User: An arginine on a loop stands out in this site on the ribonuclease P protein component from Membranihabitans.
Target: MNADFHFRKNEKLKDPSAIESLFENGRKVQHYPLLFIYGALPSTAETVEADYRCAFTVSKRKFRKATDRNRIKRLMREAYRLQKHLLYQNLQAQHISQMGIVVLYLGKEIPEYKVIFDSVNRFILKFSKP
Starting nanobody, numbered sequentially: QVQLQESGGGLVQPGGSLRLSCAASGSTISVNVMGWYRQAPGKQREQVATIILEDLKFYADSVKGRFTISRDNAKNTVYLQMNSLKPEDTAVYYCNAPLDGGPDPDGESWGQGTQVTVSS

Modelled complex:
Amino acid sequence: MNADFHFRKNEKLKDPSAIESLFENGRKVQHYPLLFIYGALPSTAETVEADYRCAFTVSKRKFRKATDRNRIKRLMREAYRLQKHLLYQNLQAQHISQMGIVVLYLGKEIPEYKVIFDSVNRFILKFSKP
Amino acid sequence: QVQLQESGGGLVQPGGSLRLSCAASGSTISVNVMGWYRQAPGKQREQVATIILEDLKFYADSVKGRFTISRDNAKNTVYLQMNSLKPEDTAVYYCNAPLDGGPDPDGESWGQGTQVTVSS
């Protein structure tokens, strides 16, 4: 149980080309104040295991202070970290073994955590049944 | 319930231009994400251009440099300026807004489409 709450290195989406590909080709779902952009990860020959990676983004134009951007990213990361095990169960039940996800904050002000938590929950529940 | 209405399609010669419009109505909610997709006969629907918020713009490689997506937030309208049109741009063009949806992937809001035909 406790191992499910760590947001580990292999769960972080860091590859700039993969992120760009998601913005260009990924499916987009909005649960305001979050936009979720998701799709297949670029294939690698090294893995056949489940591979789910997530990145969190906040517009530099909308939030000029880095501390504000980092605060919002931390809220999104925490909400994801606490709920990702349900996402993984839902994806595996649908036979989806890999997914890249970009979470983009759409709001104009620093949000309350509960609002972010609920939005992440709604995204995860999208995959609860076929 | 947001409804999307495309307009601006038509017949044009190669090298010509068209401007597509997609107006959002039926709700006062600002539409933060809008996209243009197209489907040619016998082909799968493909993403053409997306605008996120005011200024994040993305284009398919096949249209970069020729097409420009823009928005007018006061009118809740998104535009696709299509220049230097080619016969391979012939398709039905759809606008799309990924709004709060249910568990159904088709819960997105789509317009009915506008035909663009580029004939030599």
How do they meet?

Model: That arginine, R61, pairs with binder D55 in CDR2. Neighboring binder residues rest against target F23, L35 and L106, while CDR3 reaches target K28, H31, Y32 and R122. All structures and outcomes here are computed, not measured.

User: What does D55S+P98R do?

Model: It is predicted to destabilize the complex greatly. No reliable binding arrangement emerges. Serine cannot keep the salt bridge to target R61, and arginine replaces a CDR3 proline lying against target K28, where like charges may repel.

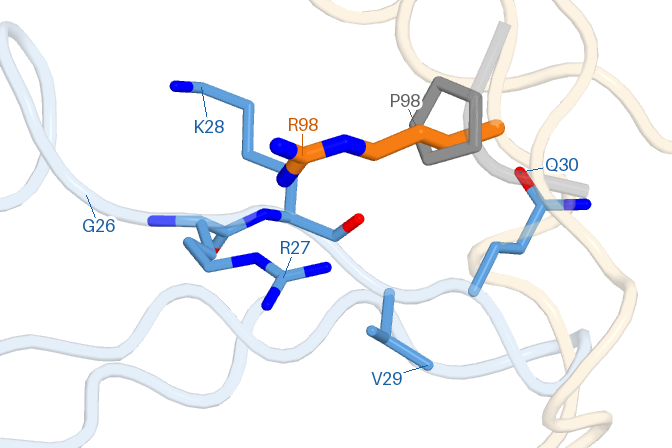
P98R overlaid on the earlier pose near target K28, with the old side chain gray, the new orange and target residues blue. These views use one predicted model apiece and draw its polar contacts as dashes; the text follows the consensus of the predictions, so the two can differ.

User: And L56I+P103Q?

Model: Destabilization is predicted. In CDR2, isoleucine only grazes target F23 and L104, the latter already brushed by leucine. In CDR3, glutamine loses proline's faint contact with target K126. Binder K64 gains a salt bridge to target E20, but binder D100 loses its bridge to target R122.

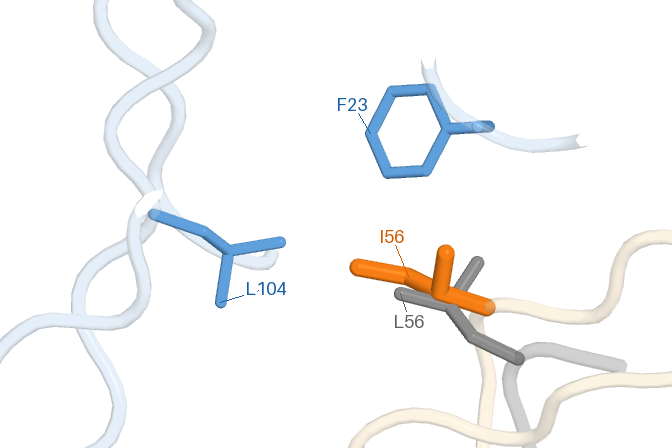
L56I with target F23 and L104.

User: What about L56M+D104Y?

Model: This variant is predicted to stabilize the complex and becomes the working design. Methionine settles against target F23 and L104, perhaps because its flexible chain reaches farther into that hydrophobic patch. The CDR3 tyrosine merely brushes target K126, as aspartate did, and K129. Neither mutation's share is isolated.

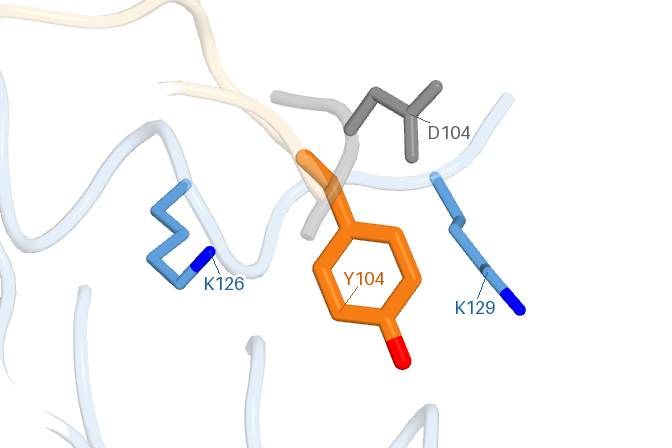
D104Y with target K126 and K129.

User: How does D100N+D106A fare?

Model: It is predicted to destabilize the complex. Binder D100 lies against target H31 and hydrogen-bonds to the backbone of target Y32, while binder D106 skims target K126. Neither replacement keeps a lasting contact, suggesting that this basic region suits an acidic CDR3.

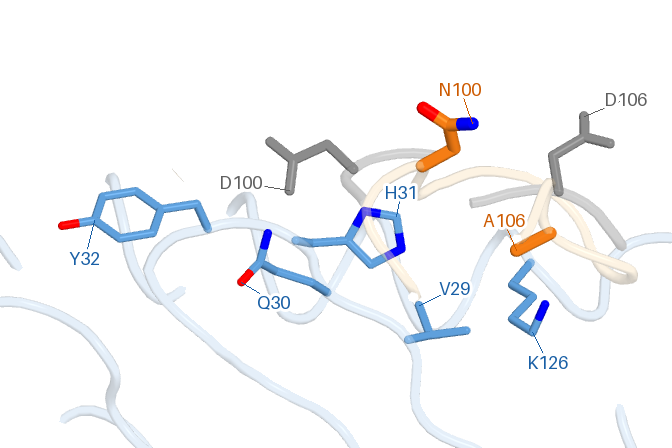
D100N+D106A with target H31, Y32 and K126.

User: And I52V+F58D?

Model: The prediction is severe destabilization, with no dependable pose. Binder I52 nestles against target F23, L35 and L104, and binder F58 against target F23. Shortening one and charging the other probably undermines CDR2's hydrophobic contact.

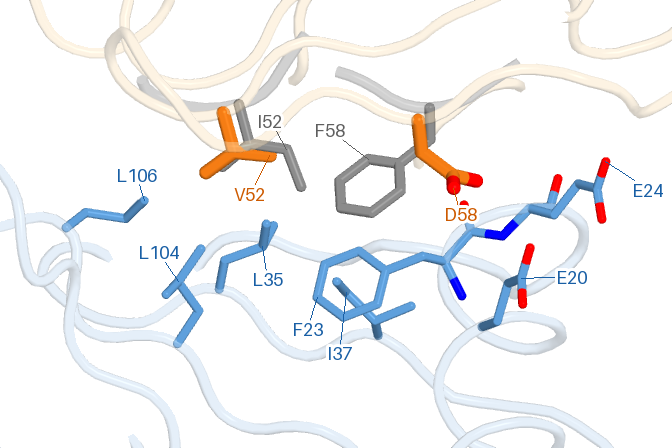
I52V+F58D with target F23, L35 and L104.

User: What happens with D55N+P98R?

Model: The complex is predicted to be far less stable. Again, no convincing pose forms. Asparagine keeps aspartate's size but lacks the charge to pair with target R61. Since P98R again puts arginine near target K28, the cause remains ambiguous.

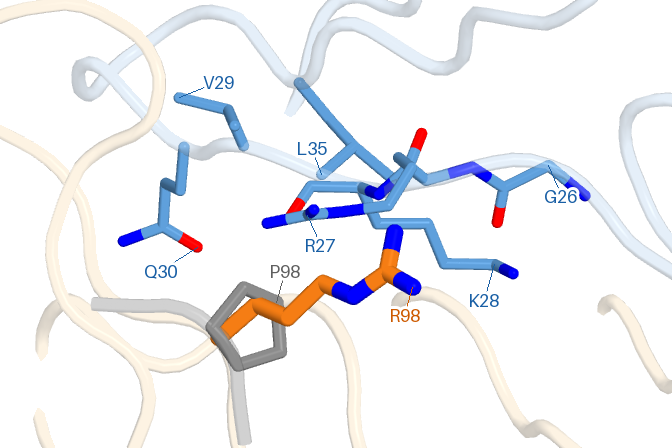
P98R overlaid on the earlier pose near target R27, K28 and V29.

User: How about L53V+Y59F?

Model: This pair is predicted to destabilize the complex. The shorter valine in CDR2 leans on target K62 instead of L106, plausibly sacrificing hydrophobic contact. Phenylalanine, like the tyrosine before it, hardly reaches target E24.

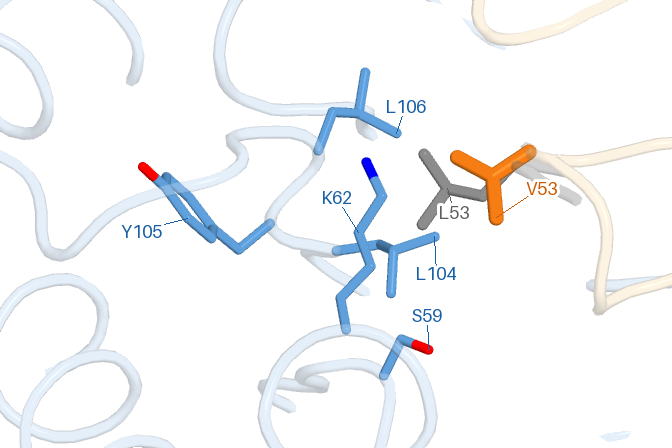
L53V with target K62 and L106.

User: And L53I+D55Y?

Model: Strong destabilization is predicted. Isoleucine keeps contact with target L106 and adds K62. Tyrosine lies against target R61 and hydrogen-bonds to target S59, but the salt bridge is gone, which may matter more. Binder P98 also slips off target K28.

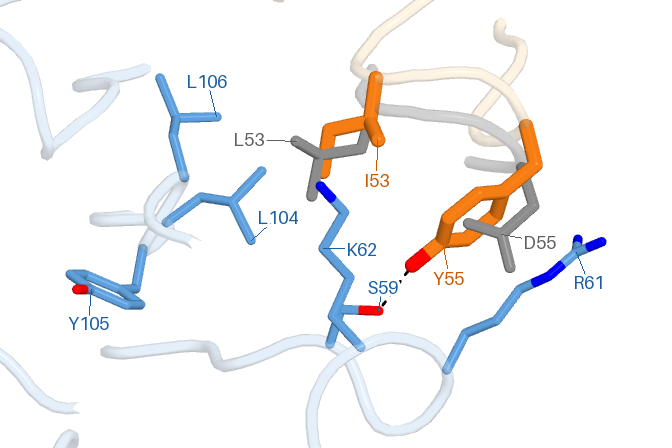
L53I+D55Y with target S59, R61, K62 and L106.

User: What does V33L+D55K do?

Model: It is predicted to destabilize the complex sharply, leaving no credible pose. Lysine brings positive charge where aspartate paired with target R61. The larger leucine in CDR1 may also crowd target L35, which valine contacts.

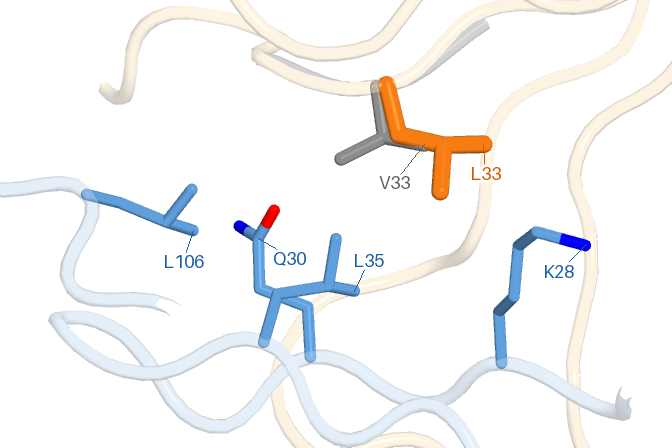
V33L with target K28, Q30, L35 and L106.

User: And I29S+G102T?

Model: The complex is predicted to lose stability. Binder position 29 makes no persistent contact either way, and threonine just grazes target K28 and V29. CDR3 appears to shift: binder G101 and Y104 gain backbone hydrogen bonds to target Q30 and K28, respectively, while binder Q47, T50 and P98 all let go of K28.

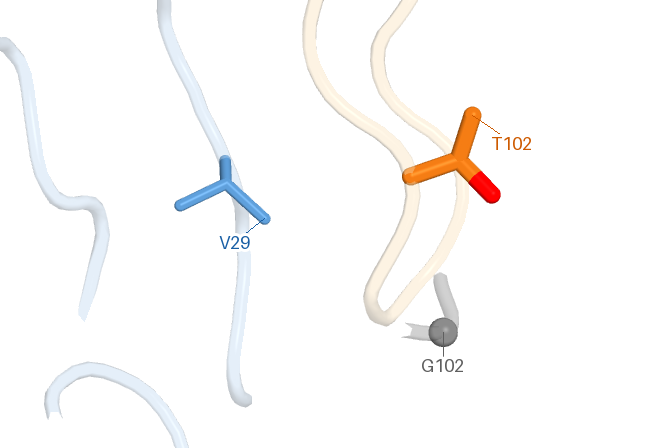
G102T near target V29, with the old binder overlaid on the new pose.

User: What about S30G+G107I?

Model: Stabilization is predicted, and both mutations join the working design. Unlike serine, the CDR1 glycine hydrogen-bonds through its backbone to target Q30. Binder N32 and P98 also gain hydrogen bonds to Q30, and binder D100 settles against target Y32. Position 107 stays out of steady contact, so the pair may act through loop shape.

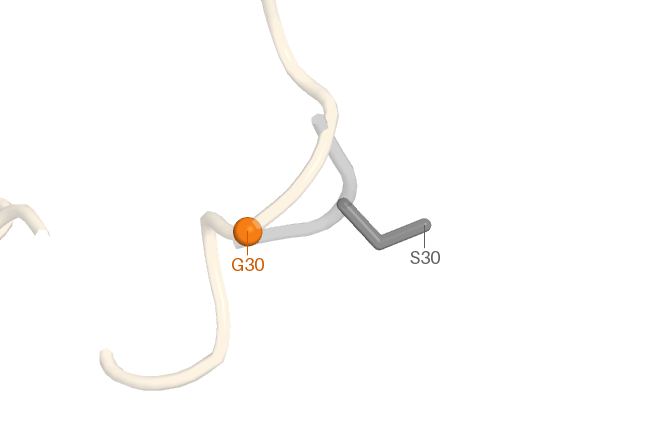
S30G, with no target residue close enough to draw.

User: And P105E?

Model: This mutation is predicted to stabilize the complex and is carried forward. Proline makes no lasting contact and glutamate only brushes target H31, so the benefit looks indirect, perhaps from a freer, more acidic CDR3. Binder D100 regains its salt bridge to target R122. Binder G101 adds backbone hydrogen bonds to target H31 and R122, while binder G102 loses its bond to R122.

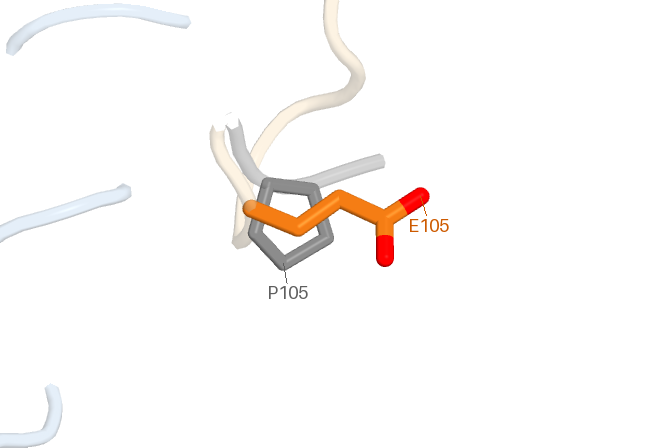
P105E, with no target residue near enough to show.

User: How does N32E+D106E fare?

Model: It is predicted to destabilize the complex greatly. In CDR1, glutamate loses asparagine's hydrogen bond to target Q30 and its close contact with target L106. At binder position 106, the longer acid keeps a salt bridge to target K126 but drops the one to R27, as does binder E108. Charge alone seems insufficient.

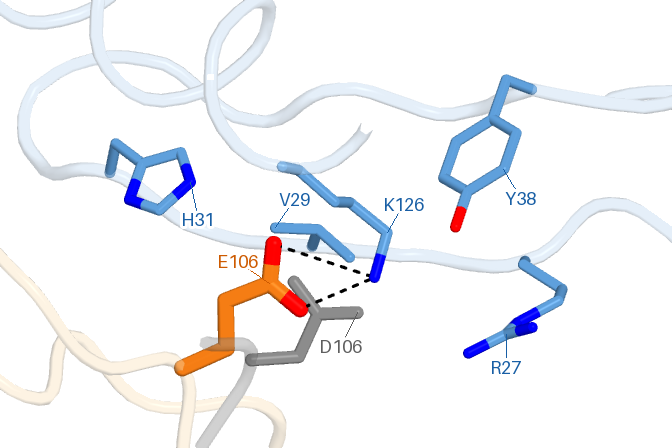
D106E with target R27, V29, H31 and K126.

User: And D55E+D100S?

Model: A large loss of stability is predicted. Glutamate touches target R61 and hydrogen-bonds to target S59, yet forms no salt bridge, perhaps being too long. Serine keeps the hydrogen bond to target Y32's backbone but loses the bridge to target R122. Binder G101's bonds to target Q30 and H31 also disappear.

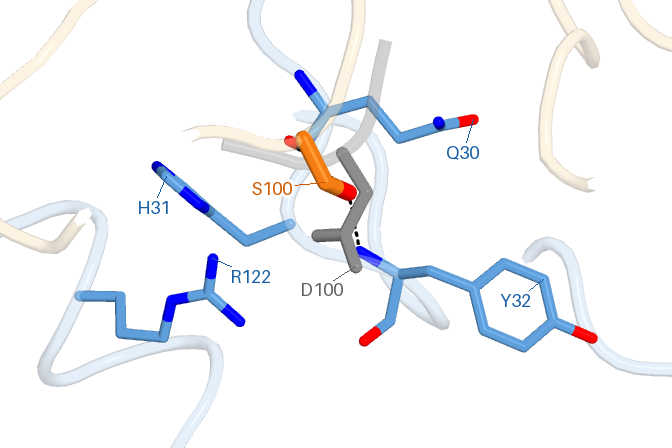
D100S with target Q30, H31, Y32 and R122.

User: What about D55G+L99F?

Model: This variant is predicted to destabilize the complex severely. Glycine has no side chain to pair with target R61, and CDR3's phenylalanine only skims target Q30, as leucine does. Binder G30 and N32 also lose their hydrogen bonds to Q30.

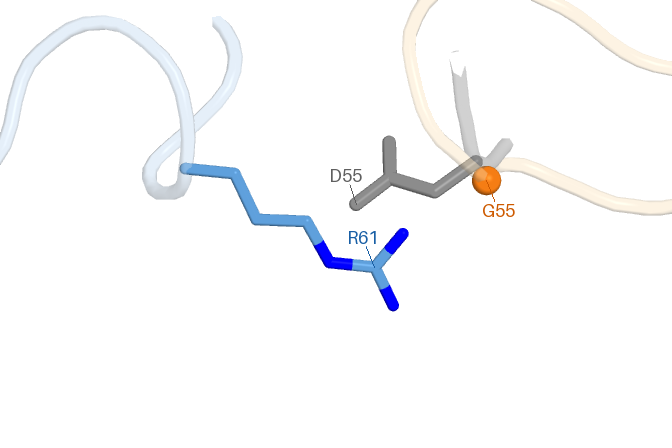
D55G with target R61.

User: And P98I+D106R?

Model: The prediction is destabilization. Isoleucine still rests on target K28 but loses the backbone hydrogen bond to target Q30. Arginine forfeits aspartate's salt bridges to target R27 and K126, which probably repel it. Binder Q47's backbone partners shift from target N25 and G26 to F23 and E24.

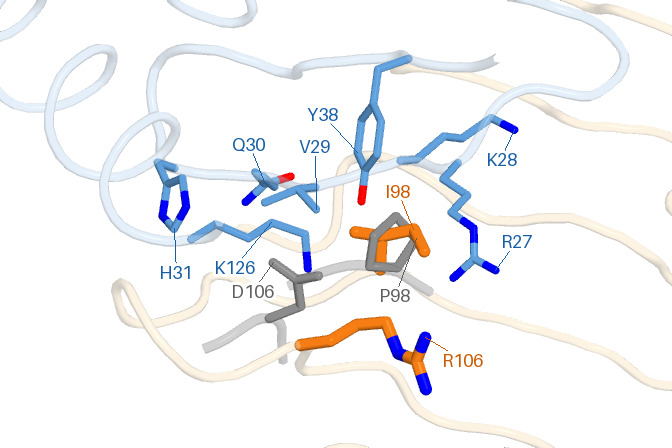
P98I+D106R with target R27, K28, Q30 and K126.

User: Which design comes out best, and what does this target want?

Model: The best carries S30G+L56M+D104Y+P105E+G107I and is predicted to form a far more stable complex than the start, with a confidently modelled interface.
Final sequence: QVQLQESGGGLVQPGGSLRLSCAASGSTIGVNVMGWYRQAPGKQREQVATIILEDMKFYADSVKGRFTISRDNAKNTVYLQMNSLKPEDTAVYYCNAPLDGGPYEDIESWGQGTQVTVSS

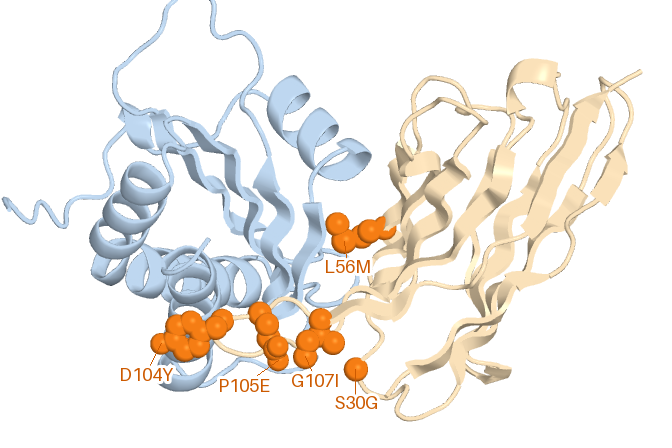
The final complex, with the target pale blue, the binder pale orange and side chains changed from the start as orange spheres.

The predictions favor hydrophobic side chains at binder V33, I52, L53, M56 and F58, covering target F23, L35, L104 and L106. They favor aspartates at binder 55, 100 and 106, facing target R61, R122 and the R27/K126 pair, respectively. Every variant replacing D55 is predicted to be far less stable, though each includes another mutation. Binder G30, N32, P98 and G101 hydrogen-bond with target Q30, while framework Q47 holds target K28 and framework K64 pairs with target E20 and E24.

With the caution that paired mutations blur individual effects, the predictions argue against positive charges facing the target's basic residues, shorter or charged side chains on its hydrophobic patch, and replacing those aspartates, even with glutamate.